# Tuning a minibinder against Buchnera glutaredoxin 4

The starting design was a 65-residue minibinder set against glutaredoxin 4 from Buchnera aphidicola subsp. Schizaphis graminum, using two helices and the loop between them.

Target: MNVIEKIERQIKDNIILIYMKGTPQSPSCGFSAQAVQALSICGEKFAYVDILENLDIRKELPRYANWPTFPQLWIKGELIGGCSIILEMLENGELKKIISNAVLNSK

Starting binder: MSEEEKLEKIYQALLKAYWKIQDELGVEDLEELSDEDFINYMKGFEKVGMFIRNKIKRLKREAAQ

Computed backbone of the complex, before any changes:
Amino acid sequence: MNVIEKIERQIKDNIILIYMKGTPQSPSCGFSAQAVQALSICGEKFAYVDILENLDIRKELPRYANWPTFPQLWIKGELIGGCSIILEMLENGELKKIISNAVLNSK
Amino acid sequence: MSEEEKLEKIYQALLKAYWKIQDELGVEDLEELSDEDFINYMKGFEKVGMFIRNKIKRLKREAAQ
């Protein structure tokens, strides 16, 4: 499976997916740590891909997404944002709302 | 030129500039830089980019109605 097909499958198969440096239990950078902490507060399960362990994805996802930074939060096949956007959405309550709606509508 | 087409051009220019900055500084991640002010400026770059990206998406949805 080529890297683009791998990305497309990951995004399709996971309602909530974060591409990050490290894991939710052991984030490798401050941006990934803050993003995953904010995501965890929302109370729903989510998938992750550690881009430090997946260098093909680290190289190709920015071009595929037309978005140059990590972390990247994807919900129902759409890029929601990176660290700064995720934190803003947590503060204004929109992050929990979009996550809850995505889980409810996916049954 | 429509508003959507103008915003697409602006967005592509922002992406090109971002990748050029990474290339010139020799970094894959801007948080690897020790300059906190530069990192904060790049966080603003992310917000502007996502704002434009979301506005383009909204305009495309409206055009498809």

The binder's first helix laid Y11, L15, Y18 and W19 along the target loop carrying N66, P68 and T69. In the binder's own loop, E28 and D29 paired with the target's basic residues, while E31 rested on target C29 and F31. The second helix ran from target F31 past W67 and S84 to E78.

All structures here were modeled, so every effect on binding is a prediction, not a measurement. Each round made a substitution in the binder and compared it with the template, the best design up to then.

## Round 1: D29E

D29E came out behind in the prediction. The aspartate in the binder's loop had formed salt bridges with target K21 and R58, whereas glutamate kept only the one to R58. The charge was unchanged, so the extra methylene probably put the carboxylate out of position to serve both.

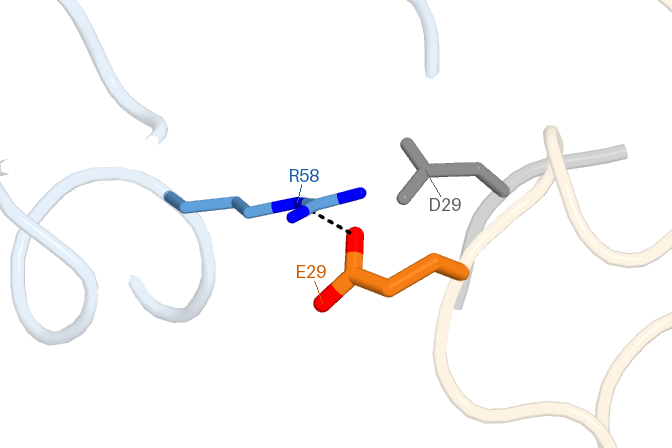
D29E near target R58, with the old binder laid onto the new pose; close-ups show the old side chain in gray, the new one in orange and target residues in blue. The close-ups each come from a single predicted structure, whose polar contacts are dashed; the text follows the consensus of the predictions, so the two can differ.

## Round 2: E46K

E46K underperformed in silico. This second-helix glutamate had lain against target W67 and G82 and hydrogen-bonded to S84. With lysine, the binder could not be placed reliably, which suggests that the site favors a hydrogen-bond acceptor over a positively charged donor.

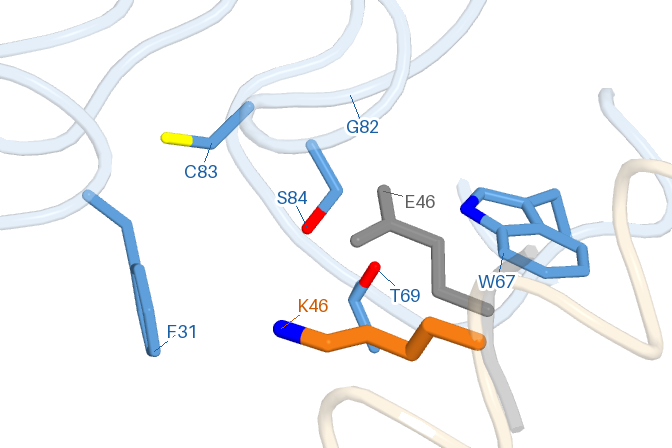
E46K with target F31, W67, T69, G82, C83 and S84.

## Round 3: Q12T

Q12T scored about level with the template and was not kept. The glutamine on the first helix had only grazed target N66, and threonine made no lasting contact, so there was apparently little to lose.

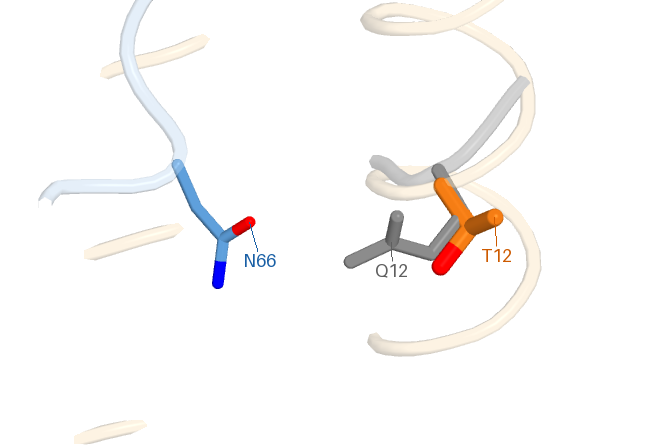
Q12T beside target N66.

## Round 4: D29Q

D29Q was inferior by the score. Neutral glutamine gave up the salt bridges to target K21 and R58 and found no stable partner. A new bridge from binder K47 to target E88 evidently did not compensate.

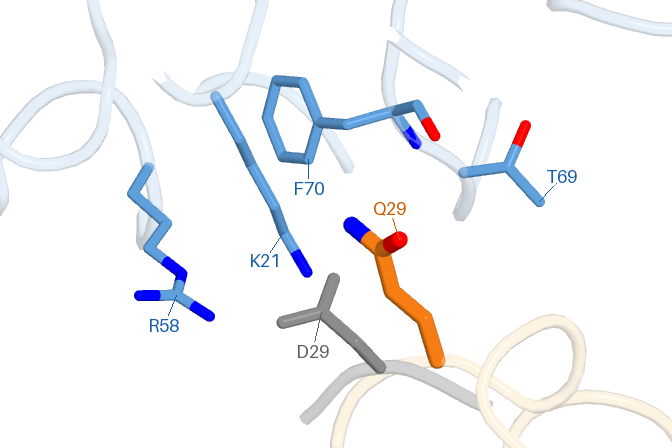
D29Q with target K21, R58, T69 and F70.

## Round 5: L15E

With L15E, the design came out far behind in the prediction. The first-helix leucine had nestled against target N66 and P68, and glutamate left the complex without a trustworthy arrangement. A charge is probably costly where a hydrocarbon side chain had covered the proline ring.

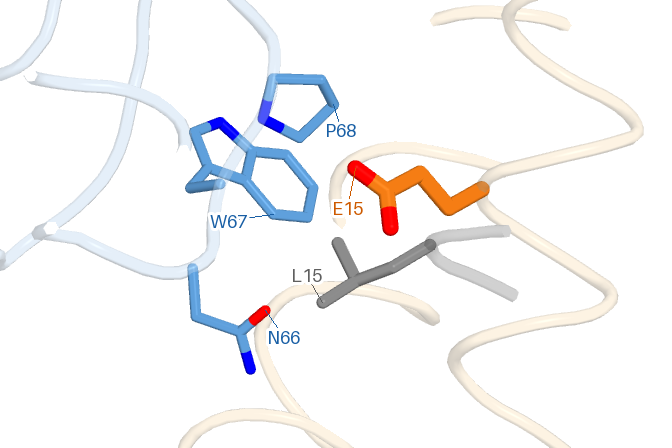
L15E with target N66, W67 and P68.

## Round 6: L15T

L15T underperformed the template in silico. Threonine stayed against target N66 and added a hydrogen bond to it, but no longer reached P68. Together with the glutamate result, this suggests that nonpolar coverage of the proline matters more than an extra polar contact.

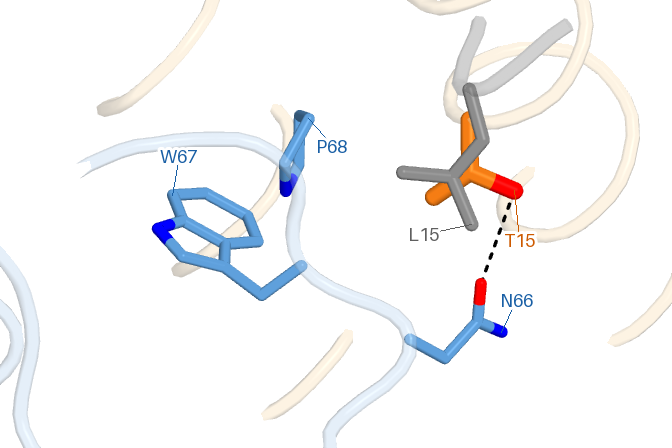
L15T with target N66, W67 and P68.

## Round 7: R53W

R53W fell behind in the prediction. From the second helix, arginine had hydrogen-bonded to the backbone of target A65 and N66, while tryptophan merely brushed N66. The rigid indole presumably could not deliver a donor to those carbonyls.

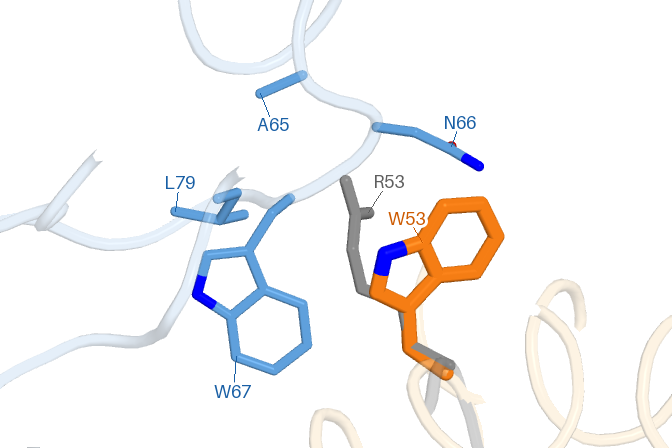
R53W with target A65, N66, W67 and L79.

## Round 8: W19Y

W19Y outperformed the starting design in silico and became the template. Both aromatics sat on target P68 from the first helix, so the change showed elsewhere: binder M42 now reached target T69, and binder F45 reached W67 and T69. The smaller ring may have let the second helix settle closer.

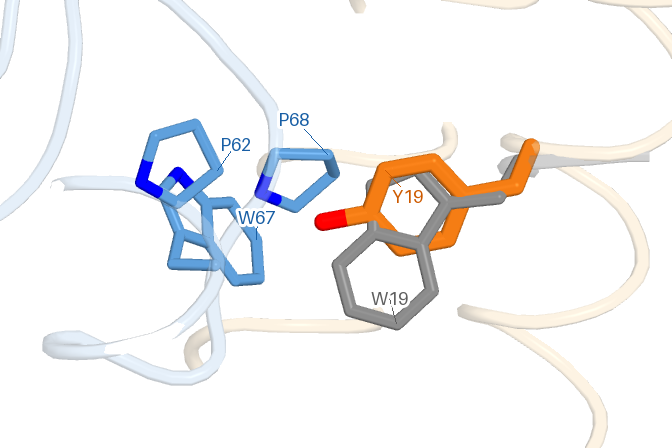
W19Y with target P62, W67 and P68.

## Round 9: Y11A

Y11A was far inferior by the score. In the template, this first-helix tyrosine hydrogen-bonded to the backbone of target N66 and leaned on W67. Alanine hardly reached N66. More distant contacts also vanished, including binder E32 with target R58 and binder I39 with target F31, so the tyrosine probably helped position the whole binder.

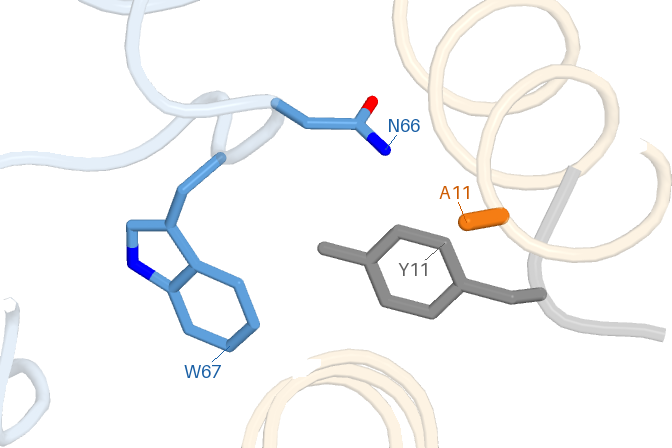
Y11A with target N66 and W67.

## Round 10: G44A

G44A came out ahead in the prediction and joined W19Y in the template. Neither residue made lasting contact with the target. Binder R53 gained a contact with target W67 while others slipped away, so the interface offers no clear explanation. Alanine favors helices more than glycine does and may have steadied the second helix.

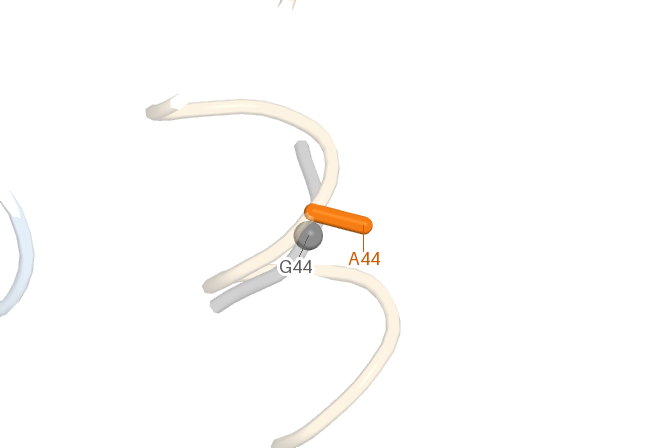
G44A, with no target residue close enough to be drawn.

## Round 11: E31D

E31D made no real difference in silico, and the template stayed. At this binder loop position, either acid formed a salt bridge with target K21 and rested on target F31. Length seemed less critical here than at binder position 29.

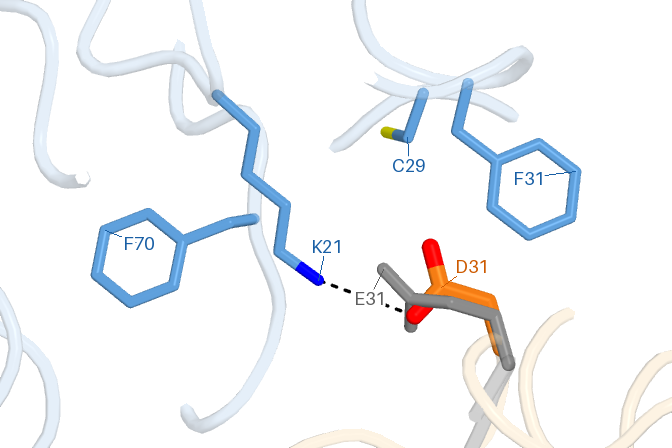
E31D with target K21, C29, F31 and F70.

## Round 12: E46P

E46P underperformed by a wide margin in silico. The template's glutamate was hydrogen-bonded to target T69 and to the side chain and backbone of S84, and the proline variant yielded no dependable pose. Like lysine, proline lacks the carboxylate for these bonds, and it probably distorted the helix too.

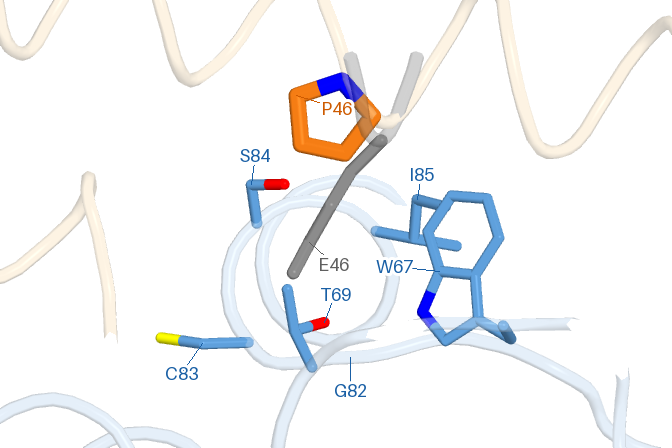
E46P with target W67, T69, G82, C83, S84 and I85.

## Round 13: K47R

K47R proved inferior by the score. The second-helix lysine had only skimmed target I85 and E88, and arginine made a salt bridge with E88. However, binder E46 lost its hold on target T69, and binder R53 came off W67. The peripheral bridge may have come at the expense of more central contacts.

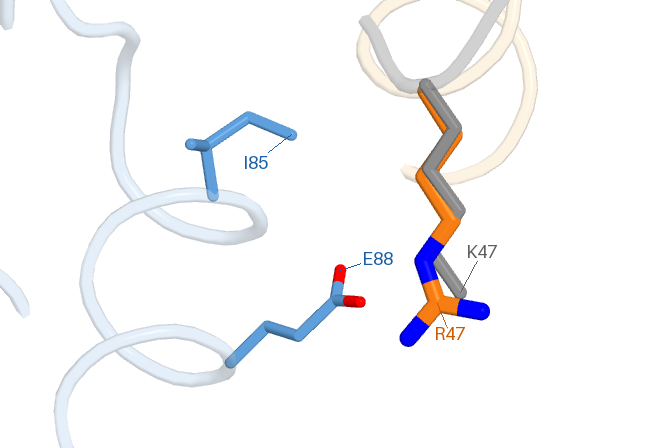
K47R with target I85 and E88.

## Round 14: M42I

M42I was superior by the score and was carried forward with W19Y and G44A. Methionine on the second helix had touched target F31 and T69. Isoleucine kept only F31, while binder E31 gained a hydrogen bond to that residue's backbone. A compact, less flexible hydrophobe may fit better against the phenyl ring.

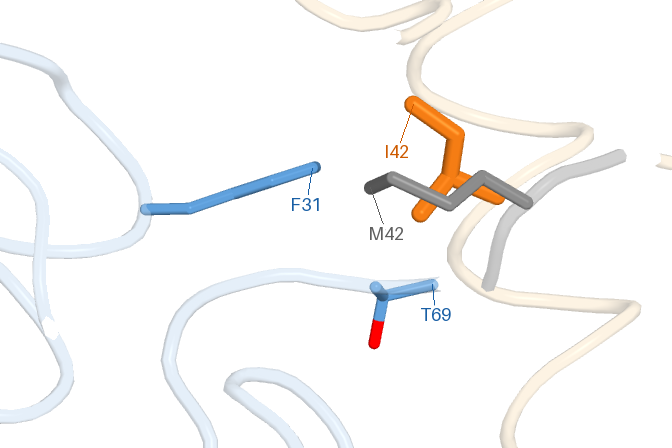
M42I with target F31 and T69.

## Round 15: D29Y

D29Y came out behind the new template in the prediction. Tyrosine lay against target R58 but could replace neither of the aspartate's salt bridges. Binder E28 also lost its bridge to R58, and binder E31 its backbone bond to target F31, suggesting that the disturbance spread along the loop.

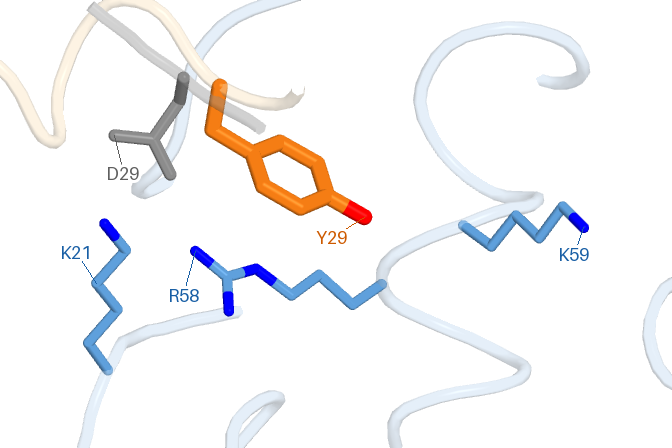
D29Y with target K21, R58 and K59.

## Round 16: D29L

In silico, D29L underperformed severely. Leucine made only glancing contact with target K21, R58, P68 and F70, and binder E31 lost its own bridge to K21. Leucine resembles aspartate in shape, so the four variants together point to a need for both negative charge and short reach.

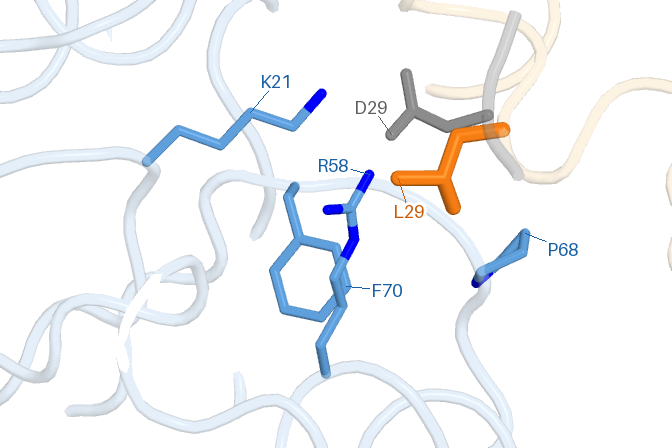
D29L with target K21, R58, P68 and F70.

## Round 17: R53K

R53K roughly tied with the template in the prediction and was not adopted. Lysine reproduced arginine's hydrogen bonds to the backbone of target A65 and N66, along with its contact with W67. Given the tryptophan result, a long, flexible, positively charged donor appears to be what counts.

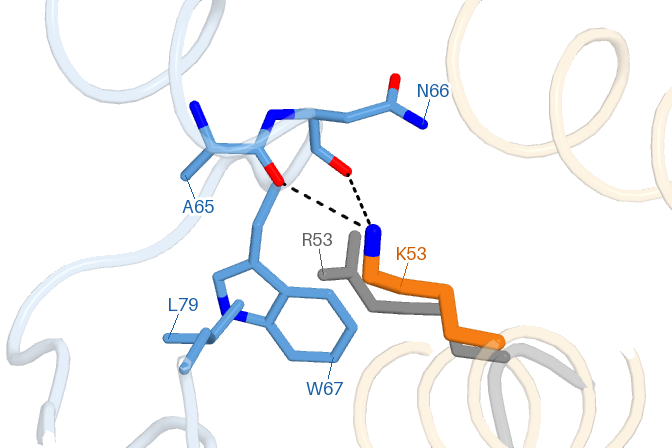
R53K with target A65, N66, W67 and L79.

## Round 18: E28D

E28D left the score essentially unchanged, so the template stood. The shorter acid in the binder's loop lost the salt bridge to target R58 and scarcely reached it. That bridge was probably dispensable because binder D29 also engaged the arginine.

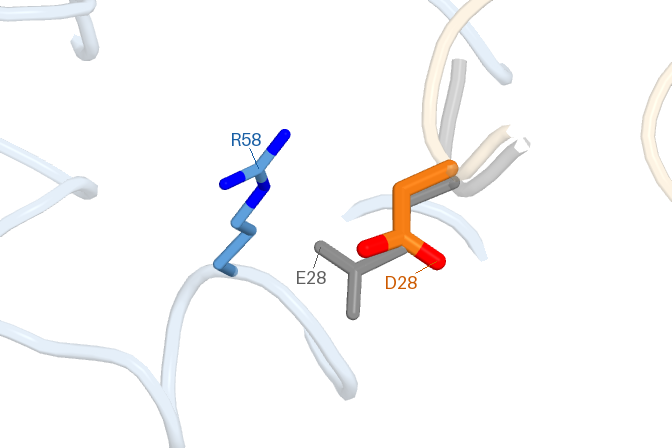
E28D beside target R58.

## The final design and what the target wants

The best design carried W19Y + M42I + G44A. It came out far ahead of the start in the prediction, with a confidently modeled interface.

Final binder: MSEEEKLEKIYQALLKAYYKIQDELGVEDLEELSDEDFINYIKAFEKVGMFIRNKIKRLKREAAQ

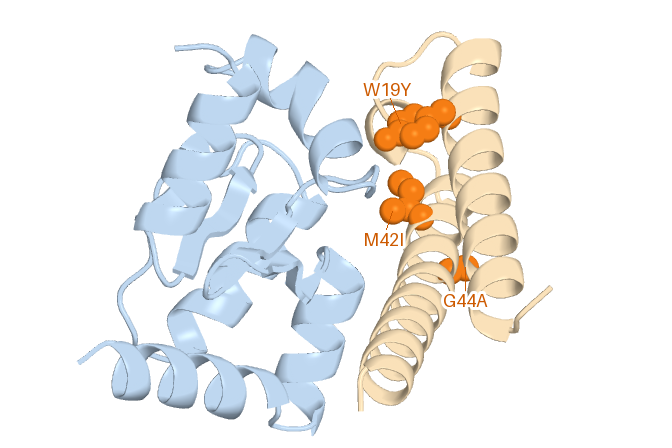
The whole final complex, with the target in pale blue, the binder in pale orange and side chains that differ from the start as orange spheres.

Along the target's N66–P68 loop, the predictions favor aromatic and nonpolar side chains with well-placed hydrogen-bond donors. That means tyrosine at binder position 11 for the N66 backbone, leucine at 15 and tyrosine rather than tryptophan at 19 over P68, and arginine or lysine at 53 for the A65 and N66 carbonyls.

Two binder acids appear to anchor the rest. D29 spans target K21 and R58, while E46 hydrogen-bonds to target T69, S84 and the backbone of C83 and S84. At binder positions 28 and 31, either acid was tolerated. The predictions also favor isoleucine at binder position 42 against target F31, and alanine over glycine at 44 within the helix.

They disfavor lengthening or neutralizing binder D29, putting lysine or proline at 46, making 15 polar, truncating 11 and placing tryptophan at 53. Be wary of counting on an added contact, too: the new hydrogen bond in L15T and the new salt bridge in K47R both came with poorer predicted binding.